Target, a DUF559 domain-containing protein from Candidatus Taylorbacteria (possibly a single domain of it): MHSRLPYNKKLTQRARAMRTVSTLSEVLLWNQLKKKKLNGLQFYRQFPIHNYIVDFYCKEIKLAIEIDGAIHQTTRKEDTFRQREIESLGVSFLRFRTSEVEKDIGSVLIRIKNFSS

Starting antibody Fv: VH: QVQLKQSGAELVRPGASVKLSCKASGYTFTSRGMNWLKKRPGQGLEWIARIFIDGGSAYYNENFKDKATLTAEKSSSNVYMQLSSLTSEDSAVYFCARPLVRRGPFLPDGLAVWGTGTTVTVSS VL: DIVMTQSQKFMSTSGGDRVSITCKTSQNLYVTVAWFQQKPGQSPKLLIYSASNRFTGVSDRFTGSGSGTEFIFTISYAQSEDLADYFCHQDLFYPQTFGAGTKLELK

Here is the predicted structure of the unmutated complex.
């Protein structure tokens, strides 16, 4: 059994709510990740870690996946700090732009699979 | 040099169990998953399962989930596969295999490192 | 499960000729197909990964091409040391699957 990451339990309800509202890119990627479809890995959507919620998380390889929108300028410093805090718990990150997921999902899947291999 | 050394040939009776080993050297044992595969004469390779050594989690081909059990021992850099309730259909050569350490999107991918294979013969 | 179909179980060569083996897949694999060589009593050897990339130390006589649902492996000038089984492999989707193989023989 994998060791459990710490997380703020108050985020559980918020994560459940976020799972009911999805962007196109989140839907497209989730359809490829759900039910262990991608290389047998179990992914979770809108997963709480520490004081944050990540777009997708695989416990088996401690991999967080984020889909970043086209505009990201106002929170770059906060994103860097957030990512560093999560990484300090032994979590790795892969980040994709919305356009990569929507227009070249094959490349996205390959990068995820290669990380896990 | 990356190497996977597998245990020696096994001659076993139907209904028994056998535990095969695969010892890794020449790289960080816990960084990548280890795969097990089955090769029967005249047939293609079958993927049995993969274990991620850091957490000990394993993921099995549905056809083998009641046949094979994977475990890992980090201290000795060994991965094990136990095959249970052996029948003649389990007579095969079994390989362990894994990719090279993955760095960046353009590095080689695929099962580049293979063990030497372990022949299991189930005699009636 | 994703079916990897190699329609030719056997292929013959007289030496020096071009040999091509096709792997058709039941689902879009993008470029995520590898090609292996296996000689009797030996472990498989990775030749091509990601459809078209030669693995380190592999002769440039071996090439791969294709994407999506059709992949082609080619030996541009077959030699006696190339007599072996050749098979395609995918590990993008669960479960990992292999082609049944194509045995390259002398005429």
């Amino acid at each position: 059994m994998h060791s459990r990451l710490p997380y703020n339990k108050k985020l559980t309800q918020r994560a459940r709510a976020m799972r009911t509202v999805s962007t196109l890119s989140e839907v497209l990627l989730w359809n490829q990740l759900k039910k262990k479809k991608l290389n047998g890995l179990q992914f979770y959507r809108q997963f709480p870690i520490h004081n944050y919620i990540v777009d997708f998380y695989c416990k088996e390889i401690k991999l967080a996946i984020e889909i970043d929108g086209a505009i990201h300028q106002t929170t770059r410093k906060e994103d860097t700090f957030r990512q560093r805090e999560i990484e300090s718990l032994g979590v790795s990150f892969l980040r994709f732009r919305t356009s990569e997921v929507e227009k070249d999902i094959g490349s996205v899947l390959i990068r995820i699979k290669n990380f896990s291999s | 040099q990356v190497q996977l050394k597998q245990s020696g040939a096994e001659l076993v009776r139907p209904g028994a169990s056998v535990k095969l080993s695969c010892k890794a050297s020449g790289y960080t044992f816990t960084s990548r998953g280890m795969n097990w595969l089955k090769k029967r004469p005249g047939q293609g390779l079958e993927w049995i399962a993969r274990i991620f050594i850091d957490g000990g989690s394993a993921y099995y081909n549905e056809n083998f989930k009641d046949k094979a059990t994977l475990t890992a021992e980090k201290s000795s850099s060994n991965v094990y596969m136990q095959l249970s309730s052996l029948t003649s259909e389990d007579s095969a050569v079994y390989f362990c295999a894994r990719p090279l350490v993955r760095r960046g999107p353009f590095l080689p991918d695929g099962l580049a490192v293979w063990g030497t294979g372990t022949t299991v013969t189930v005699s009636s | 499960d994703i079916v990897m179909t190699q329609s030719q179980k056997f292929m013959s060569t007289s030496g020096g000729d071009r040999v091509s083996i096709t792997c058709k897949t039941s689902q879009n694999l993008y470029v995520t197909v590898a090609w292996f060589q296996q000689k009797p009593g030996q472990s498989p050897k990775l030749l091509i990964y990601s459809a078209s990339n030669r693995f380190t130390g592999v002769s440039d006589r071996f090439t791969g091409s294709g994407s999506g649902t059709e992949f082609i492996f080619t030996i541009s000038y077959a030699q006696s040391e190339d007599l072996a089984d050749y098979f395609c492999h995918q590990d993008l989707f669960y479960p990992q699957t292999f082609g049944a193989g194509t045995k390259l023989e002398l005429k």

The site on the target comprised helical residues, mainly between I105 and S116, and loop residues K36 to L41, E60, I61 and S117. Numbering is sequential along each chain. Every structure and binding effect here was computed, and none was measured.

The first design applied heavy-chain G104->N in CDR-H3, which was predicted to strengthen binding. The starting antibody had no reliable docking position, and this variant had one. N104 made no consistent target contact, so any benefit was probably indirect, perhaps from restricting a flexible loop. It became the baseline.

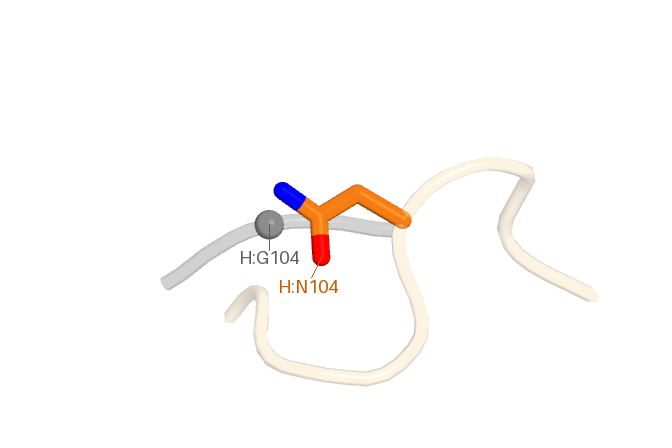
Heavy-chain G104->N, with no target residue near enough to draw; close-ups show old side chains in gray, new ones in orange and target residues in blue. In every panel, a dashed line is a polar contact in that particular model; the discussion ignores those that don't recur across predictions.

Versus the baseline, light-chain V31->F was probably the weaker binder. This CDR-L1 valine had only grazed target I110, and with phenylalanine the complex could not be placed reliably. The ring may have been too bulky, and the valine stayed.

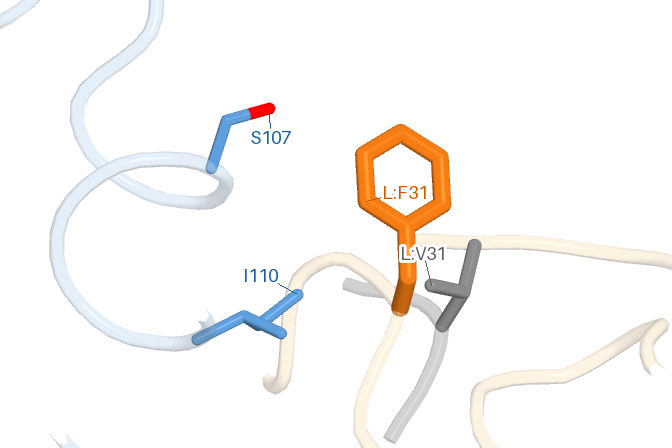
Light-chain V31->F beside target S107 and I110.

Heavy-chain P108->S showed unchanged predicted binding. The proline had brushed target N114, whereas serine hydrogen-bonded to target K113, and heavy-chain F52 lost its packing on target I61. Gain and loss may have cancelled, and the swap was not kept.

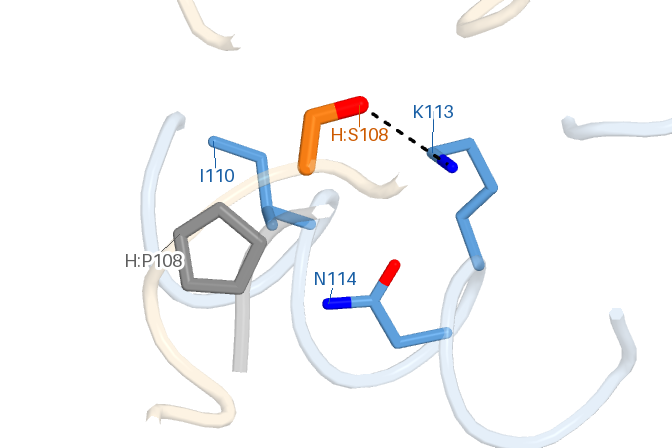
Heavy-chain P108->S near target I110, K113 and N114, with the old binder overlaid on the new pose.

Heavy-chain R32->F with light-chain L92->S and Y94->F was predicted to bind far worse. No dependable pose remained. Heavy-chain R32 had hydrogen-bonded to the backbone of target S117, which a phenylalanine side chain cannot do. Light-chain L92 had packed against target L38, L109 and K113, and light-chain Y94 against target N39 and G40. Any of the three swaps could have been responsible.

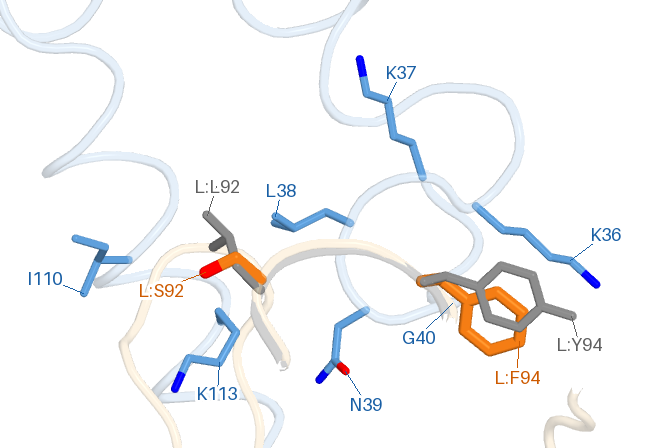
Light-chain L92->S and Y94->F overlaid on the earlier pose, by target K36 to G40, I110 and K113.

With heavy-chain P105->V, predicted binding weakened sharply. The proline had rested on target F115 and shared a backbone hydrogen bond with it, while the valine variant had no credible pose. Valine is also hydrophobic, so the missing property was probably proline's hold on the shape of CDR-H3.

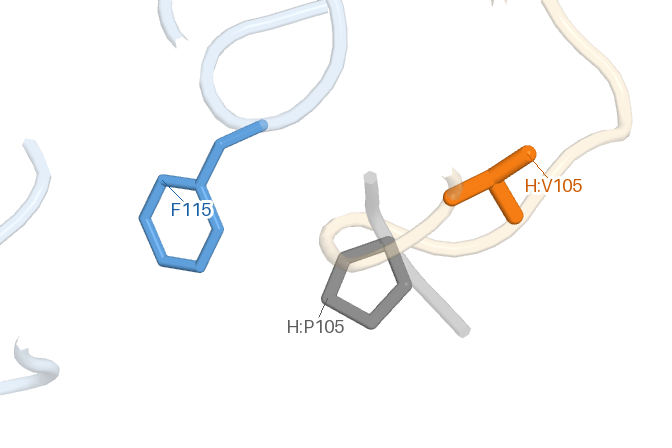
Heavy-chain P105->V overlaid on the earlier pose, beside target F115.

A design combining heavy-chain R32->F with light-chain T32->V and Y94->I was probably a far weaker binder than the baseline. It too failed to dock convincingly. Light-chain T32 had only skimmed target I110 and K113, so the likelier causes were losing the arginine's hydrogen bond or the tyrosine's packing, though neither was isolated.

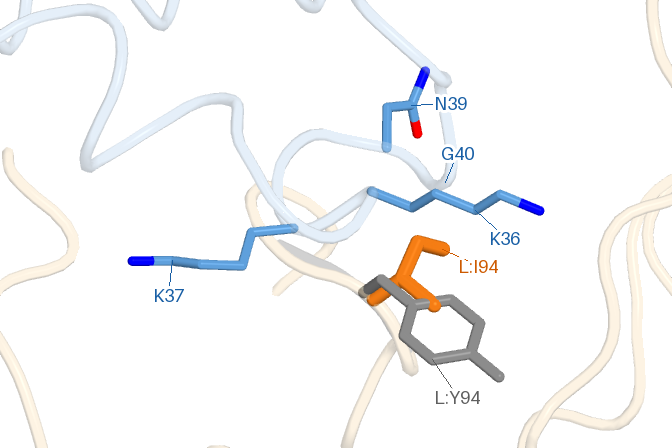
Light-chain Y94->I by target K36, K37, N39 and G40.

Heavy-chain P105->T, F106->W and L107->R together showed much poorer predicted binding. Heavy-chain F106 had packed on target L94 and F115, and heavy-chain L107 had lightly touched target N114. The variant had no trustworthy pose. Losing the proline might have sufficed, though the larger ring or a new positive charge on this lysine- and arginine-rich face could have contributed.

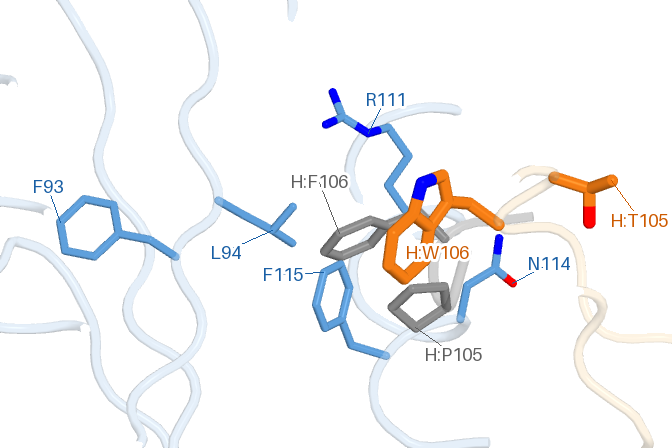
Heavy-chain P105->T and F106->W near target F93, L94, R111, N114 and F115.

Heavy-chain R32->K in CDR-H1 was predicted to bind better. Lysine kept the packing on target S117 but hydrogen-bonded to the backbone of target N114 instead of S117. Heavy-chain D109 gained a hydrogen bond to target S117. The slimmer cation seemed to suit the end of the helix, where backbone carbonyls are exposed, and this became the baseline.

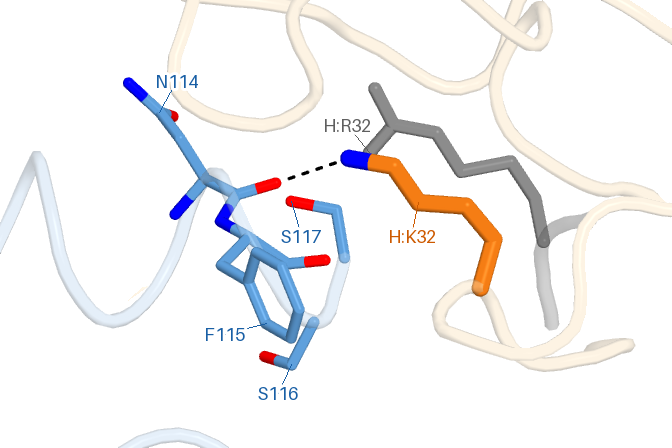
Heavy-chain R32->K beside target N114 to S117.

When heavy-chain F106->Y and L107->I were applied with light-chain T32->V, predicted binding stayed about level. The heavy-chain ring left target L63, L94 and F115 for S107 and R111, hydrogen-bonding to the latter. Heavy-chain I107 made a backbone hydrogen bond to target N114, and light-chain V32 packed on target I110. The interface apparently traded one set of contacts for another, and the baseline stood.

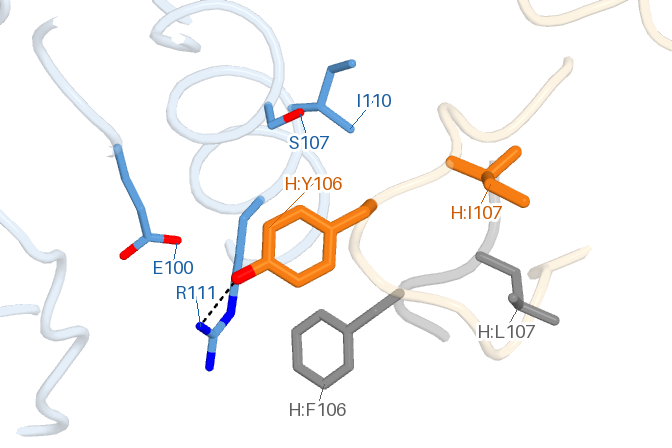
Heavy-chain F106->Y and L107->I near target E100, S107, I110 and R111, with the old binder overlaid on the new pose.

Against that baseline, heavy-chain F106->L and D109->L with light-chain L92->F probably bound far more weakly. No reliable pose was found. The swaps removed an aromatic ring, eliminated the side chain that hydrogen-bonded to target S117, and enlarged a leucine already packed against the target. Their effects could not be separated.

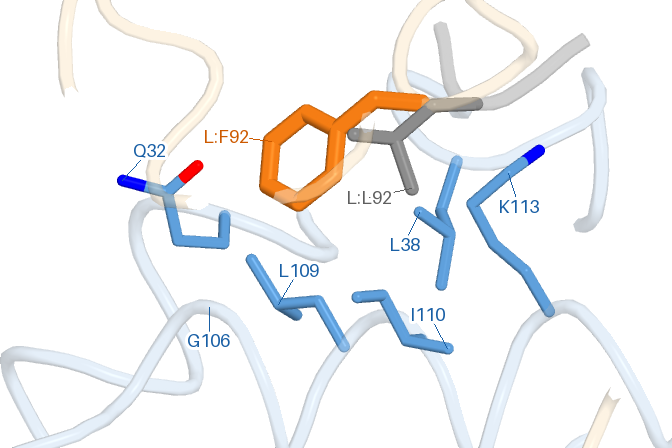
Light-chain L92->F among target Q32, L38, G106, L109, I110 and K113.

Heavy-chain F106->Y alone showed poorer predicted binding. Tyrosine packed on target R111 in place of L63, L94 and F115, perhaps because its hydroxyl suited that hydrophobic patch badly. Light-chain Y94 gained a hydrogen bond to target N39, but heavy-chain D109 lost its bond to target S117 and light-chain F93 came off target L38. One or both companion swaps had presumably offset the tyrosine's cost earlier.

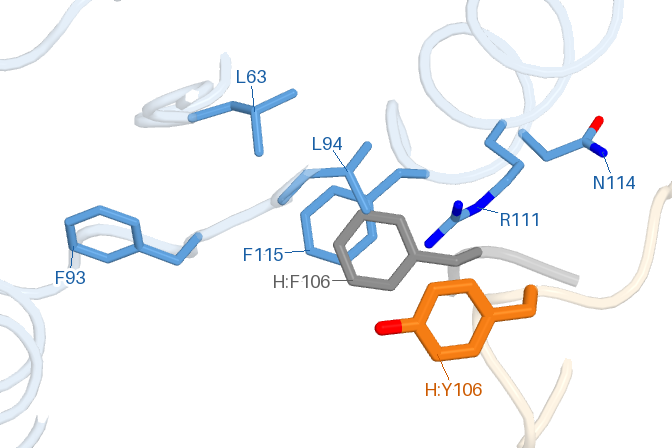
Heavy-chain F106->Y near target L63, F93, L94, R111, N114 and F115.

Heavy-chain F106->N was also predicted to bind worse. The small, polar asparagine gave up the hydrophobic contacts and hardly reached target R111. Both single swaps suggested that the position preferred a nonpolar ring, and phenylalanine stayed.

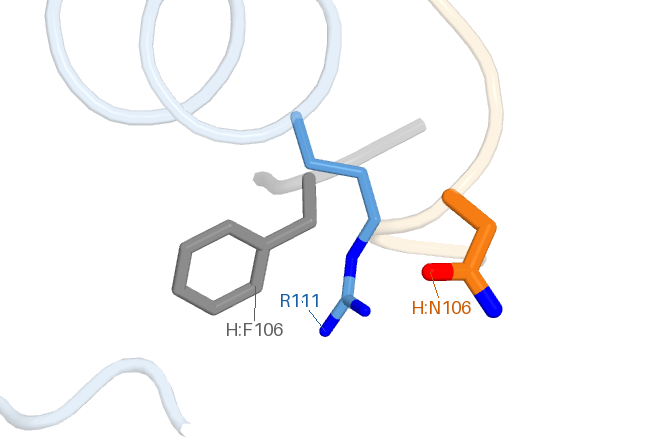
Heavy-chain F106->N beside target R111, with the old binder overlaid on the new pose.

With light-chain L92->Q, binding was expected to weaken greatly. This CDR-L3 leucine had lain against target L38, L109 and K113, with a backbone hydrogen bond to target N39. Glutamine left no convincing pose, probably because a polar amide was a poor partner for two leucines and a lysine's aliphatic stem.

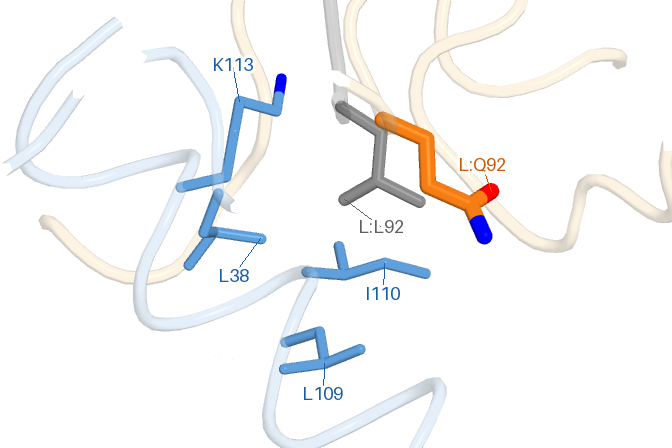
Light-chain L92->Q overlaid on the earlier pose, by target L38, L109, I110 and K113.

Compared with the baseline, heavy-chain D54->S was probably the weaker binder. The CDR-H2 aspartate had only grazed target H2, and serine made no lasting contact. So small a difference did not explain the result, although negative charge may have helped near a basic target.

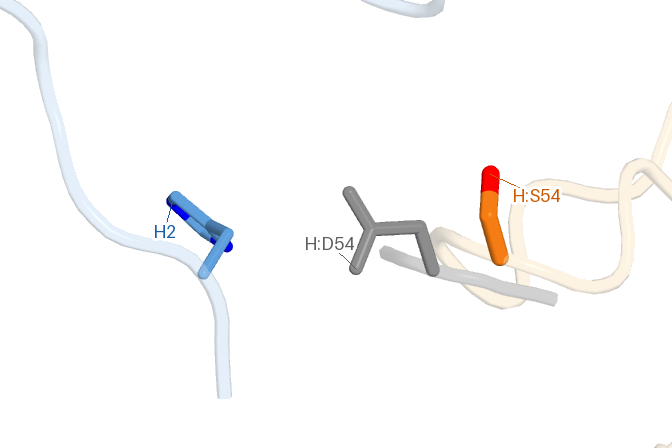
Heavy-chain D54->S near target H2.

Heavy-chain F52->R, L107->I and P108->A together showed better predicted binding. In CDR-H2, F52 had packed on target L41, E60 and I61. Arginine instead formed a salt bridge with target E60 and a hydrogen bond to the backbone of target S116. Heavy-chain I107 made a backbone hydrogen bond to target N114, and heavy-chain A108 packed on target I110.

CDR-H3 also shifted, with P105 moving from target F115 to R111 and F106 leaving target L94, while heavy-chain K32 gained a hydrogen bond to target S117. Pairing a charge with target E60 was a plausible source of the gain, but no swap was isolated. All three entered the baseline.

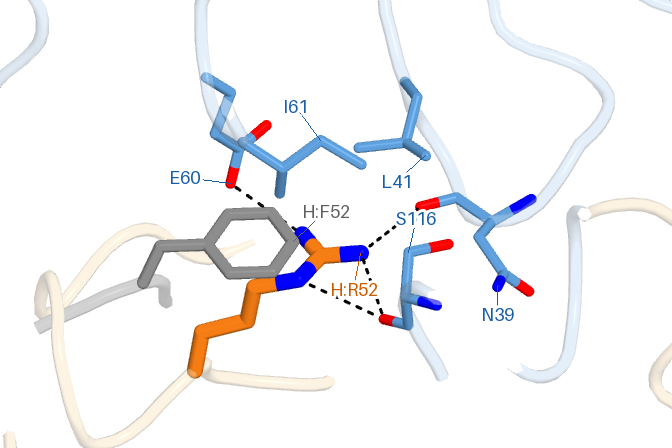
Heavy-chain F52->R among target N39, L41, E60, I61 and S116.

Heavy-chain F106->R and D109->N with light-chain L92->I was predicted to bind worse. Heavy-chain R106 formed a salt bridge with target E100 but sat close to the like charge of target R111. Heavy-chain N109 hydrogen-bonded to target N114, but the bonds from heavy-chain positions 109 and 32 to target S117 were gone. Light-chain I92 still packed on target L109 and added K113, so the heavy-chain swaps seemed the likelier cause. None was kept.

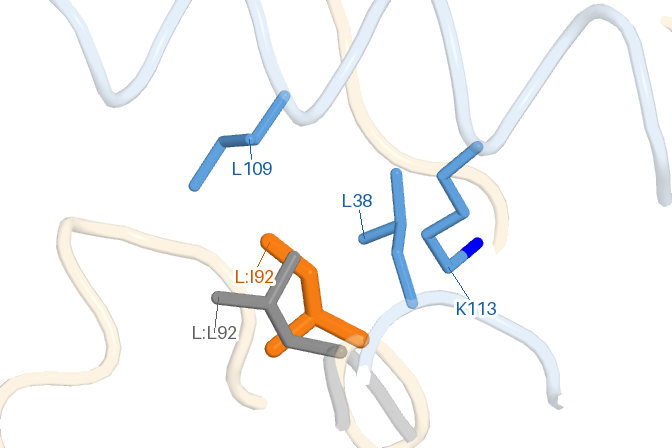
Light-chain L92->I by target L38, L109 and K113.

The best design overall carried heavy-chain R32->K, F52->R, G104->N, L107->I and P108->A, with the light chain unchanged. It was predicted to bind far better than the start, with moderate confidence in its interface.

Its sequence: VH: QVQLKQSGAELVRPGASVKLSCKASGYTFTSKGMNWLKKRPGQGLEWIARIRIDGGSAYYNENFKDKATLTAEKSSSNVYMQLSSLTSEDSAVYFCARPLVRRNPFIADGLAVWGTGTTVTVSS VL: DIVMTQSQKFMSTSGGDRVSITCKTSQNLYVTVAWFQQKPGQSPKLLIYSASNRFTGVSDRFTGSGSGTEFIFTISYAQSEDLADYFCHQDLFYPQTFGAGTKLELK

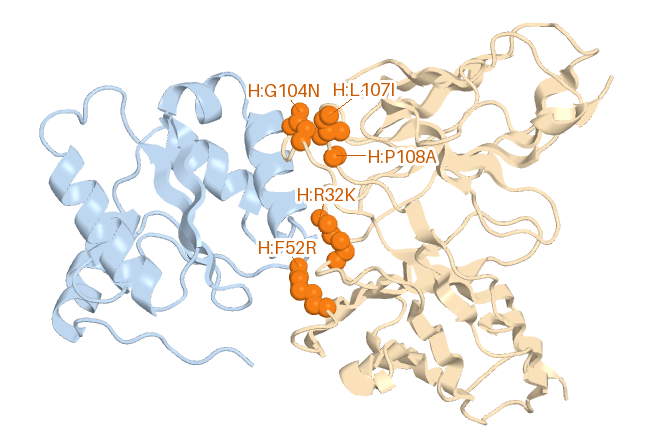
The final complex, with the target in pale blue, the binder in pale orange and the changed side chains as orange spheres.

For this target, the predictions favored polar partners around its C-terminal residues and E60. Heavy-chain K32 and D109 hydrogen-bonded to target N114 and S117, while heavy-chain R52 and S57 engaged target E60. Along the helix, they favored a CDR-H3 with N104, proline at 105 and phenylalanine at 106, the latter two packing on target R111. Heavy-chain I107 and A108 came only as part of a group.

On the light chain, the favored arrangement had hydrophobic L92 on target L109, aromatic Y30 on target I105, G106 and L109, and aromatic F93 and Y94 along target K37 to G40. Light-chain D91 formed a salt bridge with target K113, though it, Y30 and F93 were never varied.

The predictions argued against replacing heavy-chain P105 or D54, adding polarity at heavy-chain 106 or light-chain 92, and adding bulk at light-chain 31. Phenylalanine at heavy-chain 32 and uncharged residues at heavy-chain 109 also appeared only in designs predicted to bind worse, but always alongside other swaps.